The target is a DUF6922 domain-containing protein from Bacteroidota.

Target sequence: MDKRNISPKDFSPHLFWDVDAEKLDMLENKRIIIERVFTMGDLKDLKLLFLFYSKADIIQELKNAGSLDKKTLNFASFFFNLPKSDFKCYRKTQSNQAHWNY

Starting nanobody, numbered sequentially along the chain: QVQLVESGGGLVQAGGSLRLSCAVSGRIDRFDIVGWFRQAPGKEREFVAGIGRSGSNTYVADSAKGRFTISRDNAKNSVYLQMDSLKPEDTALYYCAALDIDALSGQHPSLLLDYWGQGTQVTVSS

Backbone model:
């Protein structure tokens, strides 16, 4: 697939259940697209992600995400072999530990 | 060329154990991740477990956590999935796959290096 033709509609429809995928833009909305693929995407979605975005961009968006659920954080840390402390959302959780430990 | 051969599947009663093997032709340490996927009839393919290059970086999906253990033996170019406390819902065709993350981002947008075998069937009877 030519990467210039990749659009949010090429990804699995369930990733964007709460928005109109036709209004998403691969450049302006890259953080949500990357987050949704790492949270709920299939292998096909992951391949599309790496066809469009560089590895460095994907890592940077995940590291700077304000909120990732624990499962997504654990997977991203495993996938890129990065310590959880590299991720902003993990560091914020550690400073607010009593609030988060339900 | 790289080939992955899965083995170790079979028929087992609920509560039993199986050990799956994935033998890699060539050097297994060229891959960032080697992992196991499974597909039950009528369902989407599901990631089960993965192991990184060092052997200590592992991930097991929630459906298998506490029951399945992934390991690797670089001398034998093999990855193993130890499956304990098996349930009927673990019944599936199990596939091994290997991934080089830098190849994903290469200028040659040929599909991911899709190193998959034909799979090994696991059937868990109740």
């Amino acid at each position: 697939m030519d990467k210039r033709n990749i659009s949010p509609k090429d990804f699995s429809p369930h990733l964007f259940w709460d928005v109109d995928a036709e209004k998403l833009d691969m450049l302006e909305n890259k953080r949500i697209i990357i987050e949704r693929v790492f949270t709920m995407g299939d292998l096909k979605d992951l391949k599309l992600l790496f066809l469009f975005y560089s590895k460095a961009d994907i890592i940077q968006e995940l590291k700077n995400a304000g909120s990732l659920d624990k499962k997504t954080l654990n997977f991203a840390s495993f996938f890129f072999n990065l310590p959880k402390s590299d991720f902003k959302c993990y560091r914020k959780t550690q400073s607010n530990q009593a609030h988060w430990n339900y | 060329q790289v080939q992955l051969v899965e083995s170790g599947g079979g028929l087992v009663q609920a509560g039993g154990s199986l050990r799956l093997s994935c033998a890699v032709s060539g050097r297994i340490d060229r891959f960032d991740i080697v992992g196991w996927f499974r597909q039950a009839p009528g369902k989407e393919r599901e990631f089960v477990a993965g192991i990184g290059r060092s052997g200590s970086n592992t991930y097991v999906a929630d459906s298998a956590k506490g029951r399945f253990t992934i390991s690797r033996d670089n001398a034998k170019n093999s990855v193993y999935l130890q499956m304990d406390s098996l349930k009927p819902e673990d019944t599936a065709l199990y596939y091994c796959a290997a991934l080089d993350i830098d190849a994903l981002s290469g200028q040659h947008p040929s599909l991911l290096l899709d190193y998959w075998g034909q799979g090994t069937q696991v059937t868990v009877s109740s």

All structures here are predicted, and every judgment of binding rests on those models rather than on measurement.

Round 1 makes the changes G52D/I101P/L104I. In the starting nanobody, Gly52 in CDR2 grazes the target's Phe78, while in CDR3 Ile101 packs on the target's Lys55 and Phe79, and Leu104 on its Phe50. The set is predicted to weaken binding greatly, so the start remains the template. No reliable pose emerges; a charge beside an aromatic ring or a proline constraining the loop could be responsible.

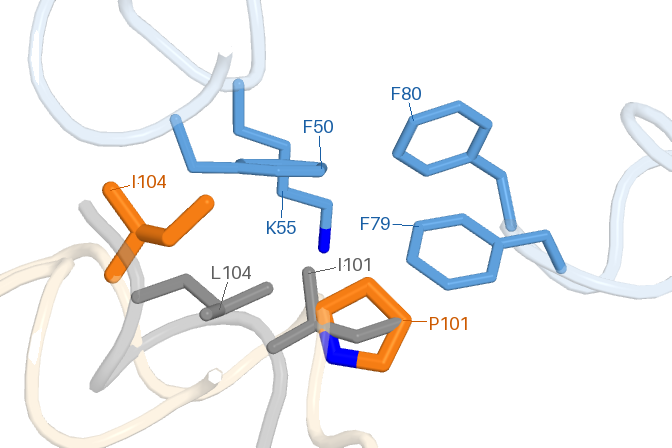
I101P and L104I near the target's Phe50, Lys55 and Phe79, with old side chains gray, new ones orange and target residues blue. The close-ups each come from a single predicted structure, whose polar contacts are dashed; the description keeps to bonds found in a majority of the models.

Round 2 tries G50S/Y59M/S105T. The binder's Gly50 lightly touches the target's Phe78, its Tyr59 rests on the target's Asn74, Phe75 and Phe78, and its Ser105 hydrogen-bonds to the backbone of the target's Lys55. Predicted binding weakens sharply, and the template stays. With no convincing pose to inspect, the three changes cannot be separated.

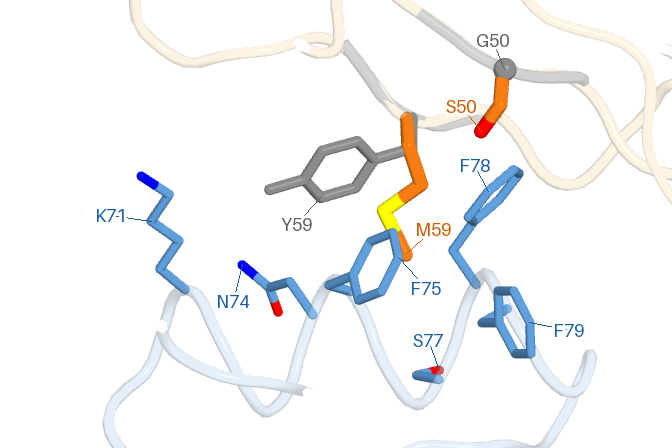
Y59M and G50S overlaid on the template's pose, by the target's Asn74, Phe75 and Phe78.

Round 3 combines G50S/L99I/L112M. Besides Gly50, this alters CDR3's Leu99, which packs on the target's Phe79, and Leu112, which brushes the target's Leu43. The variant is predicted to bind far more weakly and is dropped. Again the pose is uncertain. Both leucine swaps are conservative, which casts some suspicion on Ser50.

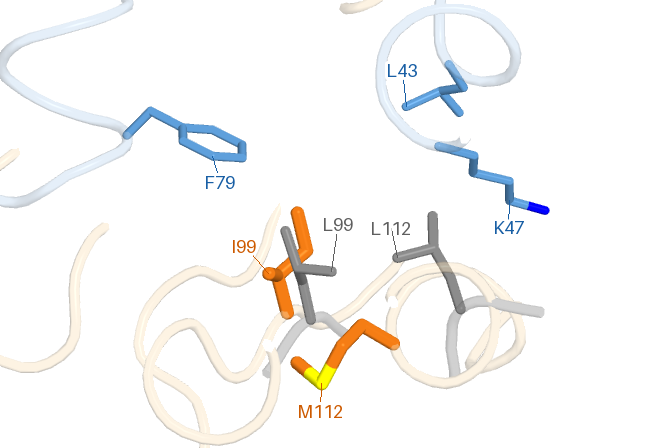
L112M and L99I with the target's Leu43, Lys47 and Phe79.

Round 4 pairs G50S/S105G, changing the glycine near the target's Phe78 and the serine bonded to the backbone of its Lys55. This too is predicted to weaken binding severely, leaving the template in place. No dependable pose forms. G50S is common to rounds 2 to 4, suggesting little room for a side chain there, although it is never tested alone.

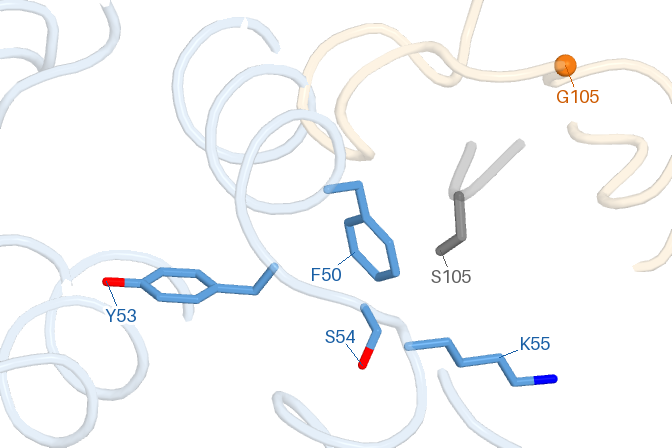
S105G overlaid on the template's pose, near the target's Ser54 and Lys55.

Round 5 introduces G52N/Y59I/L99F. The binder's Gly52 just reaches the target's Phe78, Tyr59 covers the target's Asn74, Phe75 and Phe78, and Leu99 meets its Phe79. The combination is predicted to strengthen binding and becomes the template.

The pose shifts. Asn52 packs on the target's Phe78 and hydrogen-bonds to its Asn81, Ile59 retains the contacts with Phe75 and Phe78, and Phe99 lies against the target's Leu43. The binder's Ser54 gains a bond to Asn81, while its Asn57 loses its bonds to Asn81 and the Phe78 backbone. A neutral amide plausibly suits the polar rim of this aromatic patch, but the credit belongs to the set.

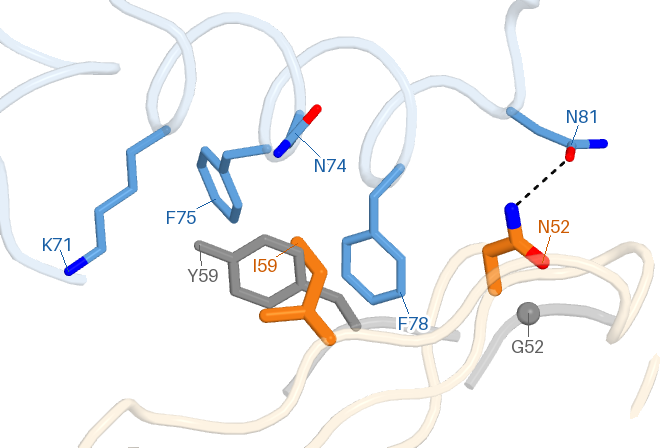
Y59I and G52N beside the target's Phe75, Phe78 and Asn81.

Round 6 applies L111Y/L112Y/D114G to CDR3. In the new template, Leu111 skims the target's Phe50 and Leu51, Leu112 nestles among its Leu46, Lys47, Phe50 and Phe79, and Asp114 forms a salt bridge with its Lys47. A large loss of binding is predicted, and the changes are discarded. The pose moves: Tyr112 only grazes Lys47, and neither Tyr111 nor Gly114 holds a contact. Losing a fitted hydrophobic side chain and a charge pair together probably explains the drop.

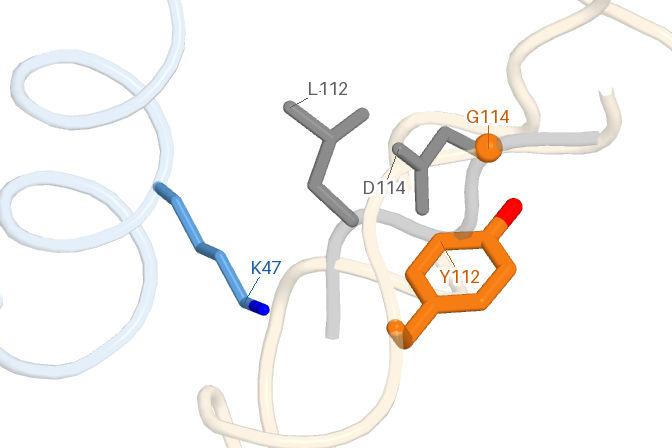
L112Y and D114G near the target's Lys47, with the old binder overlaid on the new pose.

Round 7 tests I59P/P109D/L112Y. The binder's Ile59 lies on the target's Phe75 and Phe78, Pro109 on its Leu51, and Leu112 in the hollow around its Leu46 and Phe50. Binding is predicted to weaken drastically, so the template holds. No pose is trustworthy, but each change is a plausible culprit: proline removes a backbone hydrogen-bond donor, aspartate puts charge against a leucine, and tyrosine may overfill the hollow.

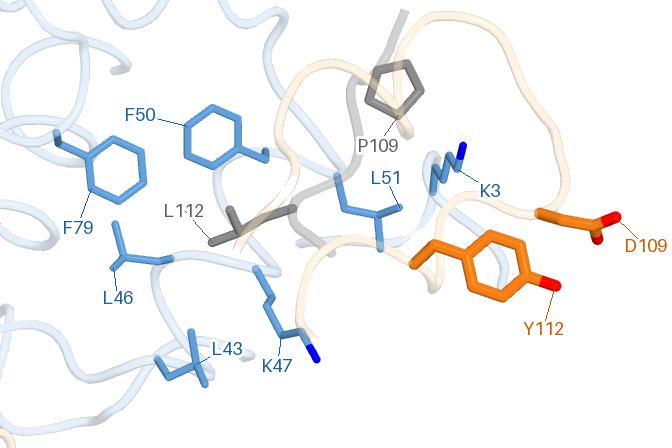
L112Y and P109D overlaid on the template's pose, by the target's Leu46, Lys47, Phe50 and Leu51.

Round 8 brings I59Y/G106D. The binder's Ile59 packs on the target's Phe75 and Phe78, whereas Gly106 in CDR3 has no lasting contact. Together these changes are predicted to strengthen binding, and both enter the template.

The restored Tyr59 again reaches the target's Asn74 as well as both rings. Asp106 packs on the target's Lys55 and makes backbone-to-backbone hydrogen bonds with Lys55 and Ala56. The binder's framework Phe47 also settles on Phe75 and Phe78, and its Asn57 regains the bond to Asn81, though a few other contacts lapse. Broader aromatic packing and an anchored CDR3 may both help. Note that Asp106 shows no salt bridge, despite the adjacent lysine.

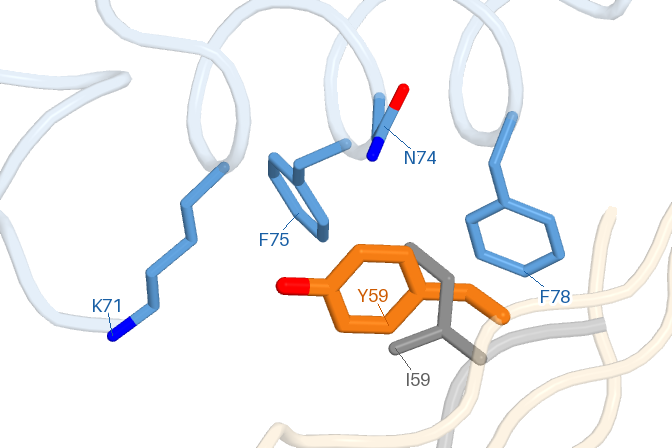
I59Y with the target's Lys71, Asn74, Phe75 and Phe78.

Round 9 makes I33V/L104I/H108E. Ile33 in CDR1 packs on the target's Phe78 and Phe79, the binder's Leu104 now has no stable contact, and its His108 brushes the target's Ser54 and Lys55. Predicted binding is essentially unchanged, as is the template. Val33 reaches both rings, and the other two positions remain peripheral, which probably explains the tolerance.

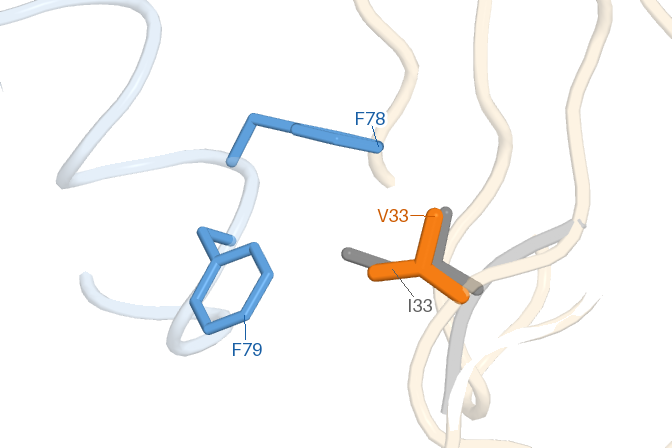
I33V against the target's Phe78 and Phe79.

Round 10 takes just I33V/L104I, again changing the isoleucine on the target's Phe78 and Phe79 and the leucine without a steady partner. The prediction is level with the template, which is kept. Val33 preserves the packing, so a slightly smaller branched side chain seems sufficient. Comparison with round 9 shows that H108E adds little.

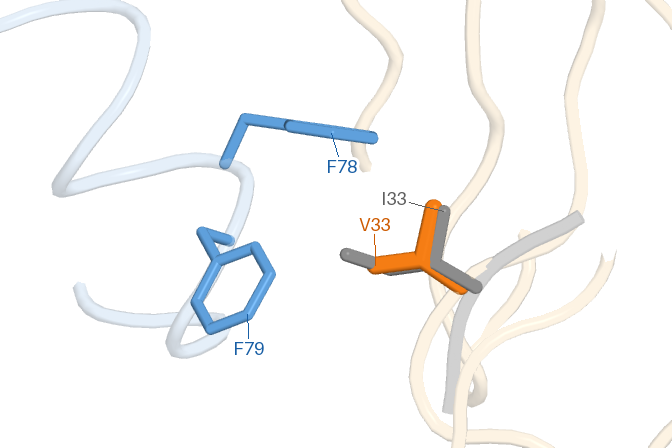
The I33V change, with the target's Phe78 and Phe79 alongside.

Round 11 tries I51Y/Y59W/D114Y. The binder's Ile51 has only a glancing contact with the target's Phe78, Tyr59 spans its Asn74, Phe75 and Phe78, and Asp114 packs on its Leu43 and Lys47 while pairing with the lysine's charge. These changes are predicted to weaken binding and are set aside. Tyr51 gains nothing, Trp59 misses Asn74, and Tyr114 keeps the packing without the salt bridge. The binder's Asp106 also loses its backbone bond to the target's Lys55. Larger rings apparently do not repay these losses.

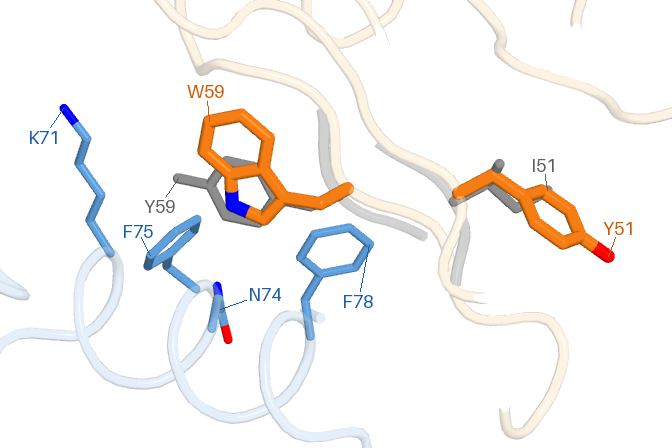
Y59W and I51Y by the target's Asn74, Phe75 and Phe78.

Round 12 changes CDR3 with P109I/S110T/D114S. Pro109 now sits among the target's Lys3, Leu51, Phe52 and Tyr53, Ser110 shares a backbone hydrogen bond with its Phe50, and Asp114 pairs with its Lys47. Weaker binding is predicted, so nothing carries forward. Ile109 merely brushes Leu51, Thr110 swaps the backbone bond for packing, and Ser114 offers Lys47 only a hydrogen bond. The binder's Asp106 loses both backbone bonds, suggesting that the loop is less well seated.

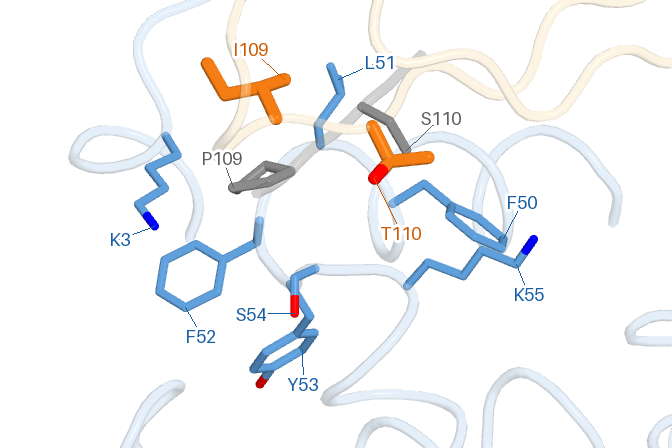
P109I and S110T near the target's Phe50, Leu51, Phe52 and Tyr53.

Round 13 involves I33M/N57M/D114F. The binder's Ile33 contacts the target's Phe78 and Phe79, and Asp114 its Leu43 and Lys47. Asn57 in CDR2 packs on the target's Phe78 and hydrogen-bonds to its Asn81 and Ser77 backbone. The trio is predicted to weaken binding greatly and is not retained. Both methionines keep the old packing, but Met57 loses the hydrogen bonds, Phe114 touches only Leu43, and the backbone bonds of the binder's Asp106 vanish. This surface seems to need polar partners as well as hydrophobic cover.

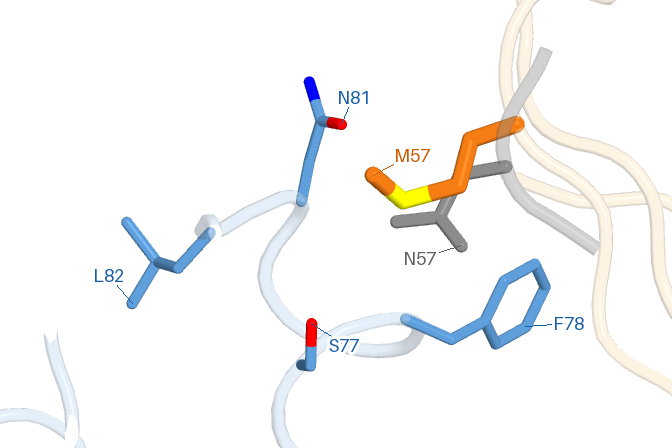
N57M with the target's Ser77, Phe78 and Asn81.

Round 14 tests R30S/P109T/S110G. Arg30 in CDR1 has no consistent contact, the binder's Pro109 packs on the target's Lys3 and Leu51 to Tyr53, and Ser110 bonds to the backbone of its Phe50. Modelled binding stays about the same, and the template stands. Ser30 remains uninvolved, Thr109 keeps all those partners except Lys3, and Gly110 preserves the backbone bond, which needs no side chain. Compact residues appear to suit this stretch.

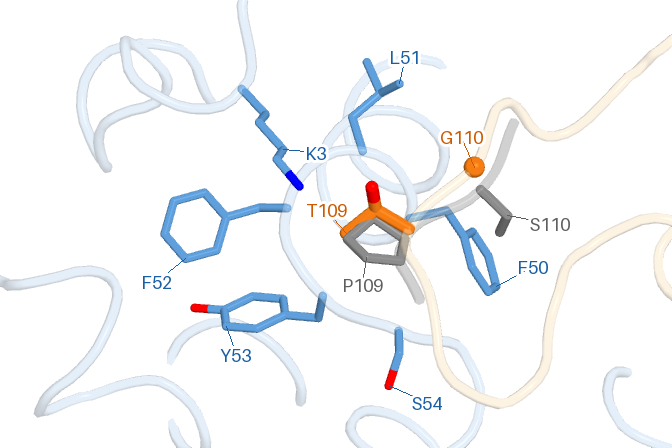
P109T and S110G beside the target's Phe50, Leu51, Phe52 and Tyr53.

Round 15 pairs N57S/P109W. The binder's Asn57 engages the target's Ser77, Phe78 and Asn81, and Pro109 its Lys3 and Leu51 to Tyr53. The pair is predicted to weaken binding and is dropped. Ser57 scarcely reaches Phe78, Trp109 retains only Lys3 and Leu51, and the binder's Phe47 comes off the target's rings. Serine is probably too short for its site, and tryptophan too bulky for its own.

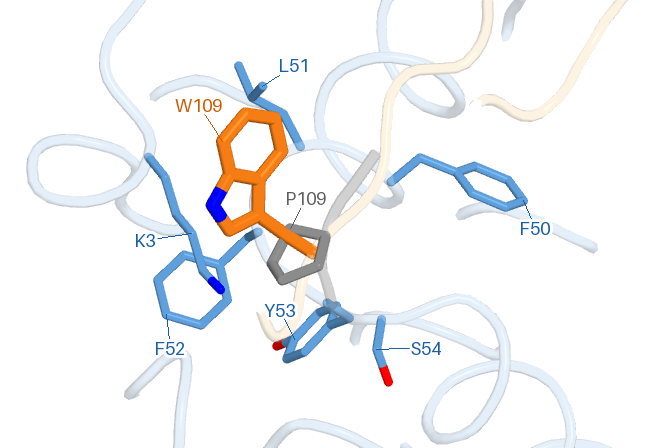
P109W near the target's Lys3, Leu51, Phe52 and Tyr53.

Round 16 applies L104I/Q107D/S110G. The binder's Leu104 has no regular partner, Gln107 skims the target's Ser54 and Ala56, and Ser110 bonds to the backbone of its Phe50. The changes are predicted to strengthen binding, and this becomes the template.

All three positions keep their previous pattern, and the only new contact is the binder's Pro109 on the target's Ser54, so the contacts explain little. L104I and S110G appeared earlier in neutral sets, which hints at Asp107 or a joint effect on loop shape, without isolating either.

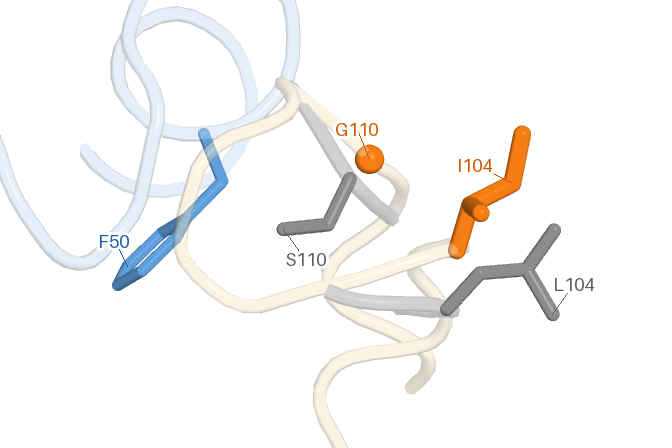
S110G and L104I with the target's Phe50.

Round 17 makes G50E/D114A, replacing the binder's glycine beside the target's Phe78 and the aspartate paired with its Lys47. Predicted binding falls steeply, and the template is kept. No credible pose results. Glutamate may crowd the aromatic patch, as serine seemed to, and alanine cannot form the salt bridge.

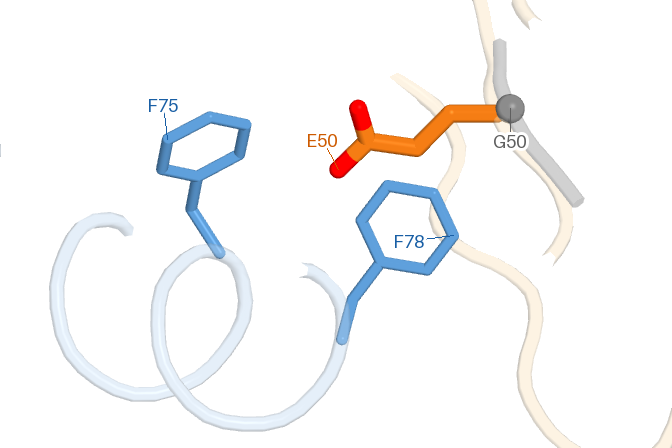
G50E overlaid on the template's pose, by the target's Phe75 and Phe78.

Round 18 tries I101T/S105P. The binder's Ile101 now packs on the target's Phe50, and Ser105 has no persistent contact. This is predicted to weaken binding, so neither change stays. Thr101 instead meets the target's Phe79 and makes a backbone hydrogen bond to its Lys55, which Pro105 grazes. The binder's Asp106 gains a salt bridge to Lys55 but loses its backbone bond there. The loop probably rearranges at a cost that the new polar contacts do not cover.

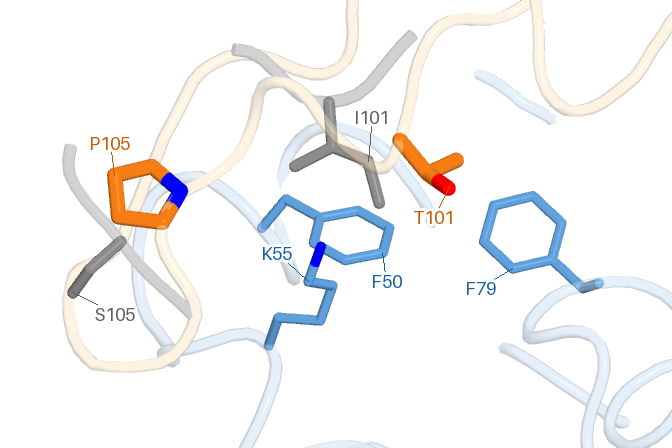
I101T and S105P near the target's Phe50, Lys55 and Phe79.

Round 19 combines I33V/N52G/F99L. The binder's Ile33 lies on the target's Phe78 and Phe79, and Phe99 on its Leu43. Asn52 packs on the target's Phe78 and Asn81 and hydrogen-bonds to both, reaching Phe78 through its backbone. Binding is predicted to weaken, and the template survives. Val33 and Leu99 keep the same partners, whereas Gly52 hardly meets Phe78. Since I33V was tolerated earlier, the loss of Asn52 is the likeliest cause, though the smaller residue at 99 may contribute.

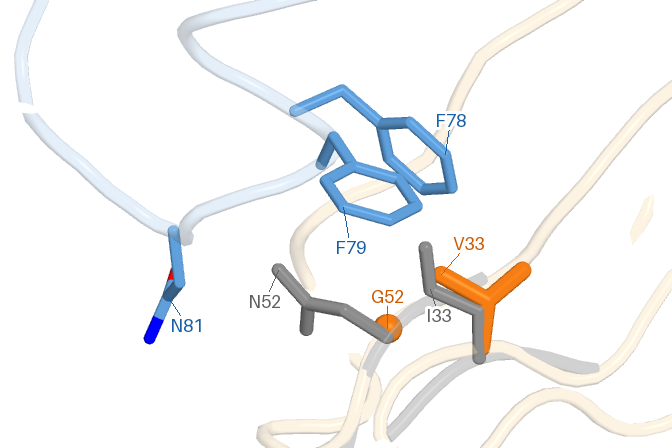
I33V and N52G with the target's Phe78, Phe79 and Asn81.

The best design is the template from round 16, carrying G52N/L99F/L104I/G106D/Q107D/S110G. Its interface is modelled with confidence, and it is predicted to bind far more strongly than the start.

Final nanobody: QVQLVESGGGLVQAGGSLRLSCAVSGRIDRFDIVGWFRQAPGKEREFVAGINRSGSNTYVADSAKGRFTISRDNAKNSVYLQMDSLKPEDTALYYCAAFDIDAISDDHPGLLLDYWGQGTQVTVSS

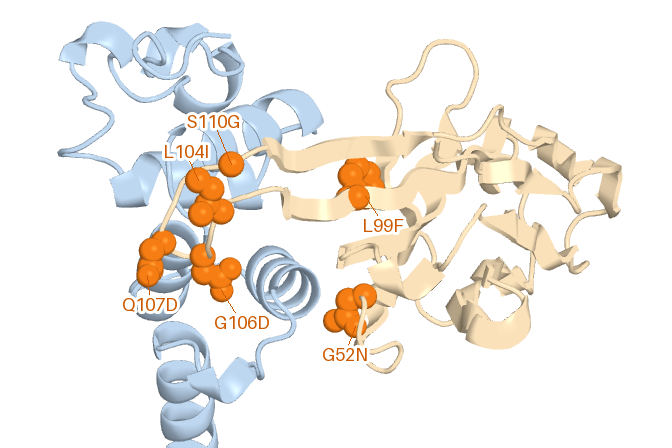
The final complex, target pale blue and binder pale orange, with side chains that differ from the start as orange spheres.

The predictions favor a binder that covers the target's hydrophobic helical surface and meets its polar edges. Around the target's Phe75, Phe78 and Phe79, they favor isoleucine or valine at binder position 33 and the aromatic Phe47 and Tyr59, with Asn52 and Asn57 bonding to the target's Asn81. Around the target's Leu43, Leu46 and Phe50, the binder's Phe99, Ile101, Leu112 and Trp116 supply hydrophobic packing, and Asp114 pairs with the target's Lys47. Along the target's Phe50 to Ala56, the models favor backbone bonds from Asp106 and Gly110, with a compact proline or threonine at 109.

The changes to avoid, all inferred from combinations, are adding a side chain at binder position 50, replacing Leu112 or Asp114, removing the amides at 52 and 57, placing bulk or charge at 109, and introducing prolines at 59, 101 or 105.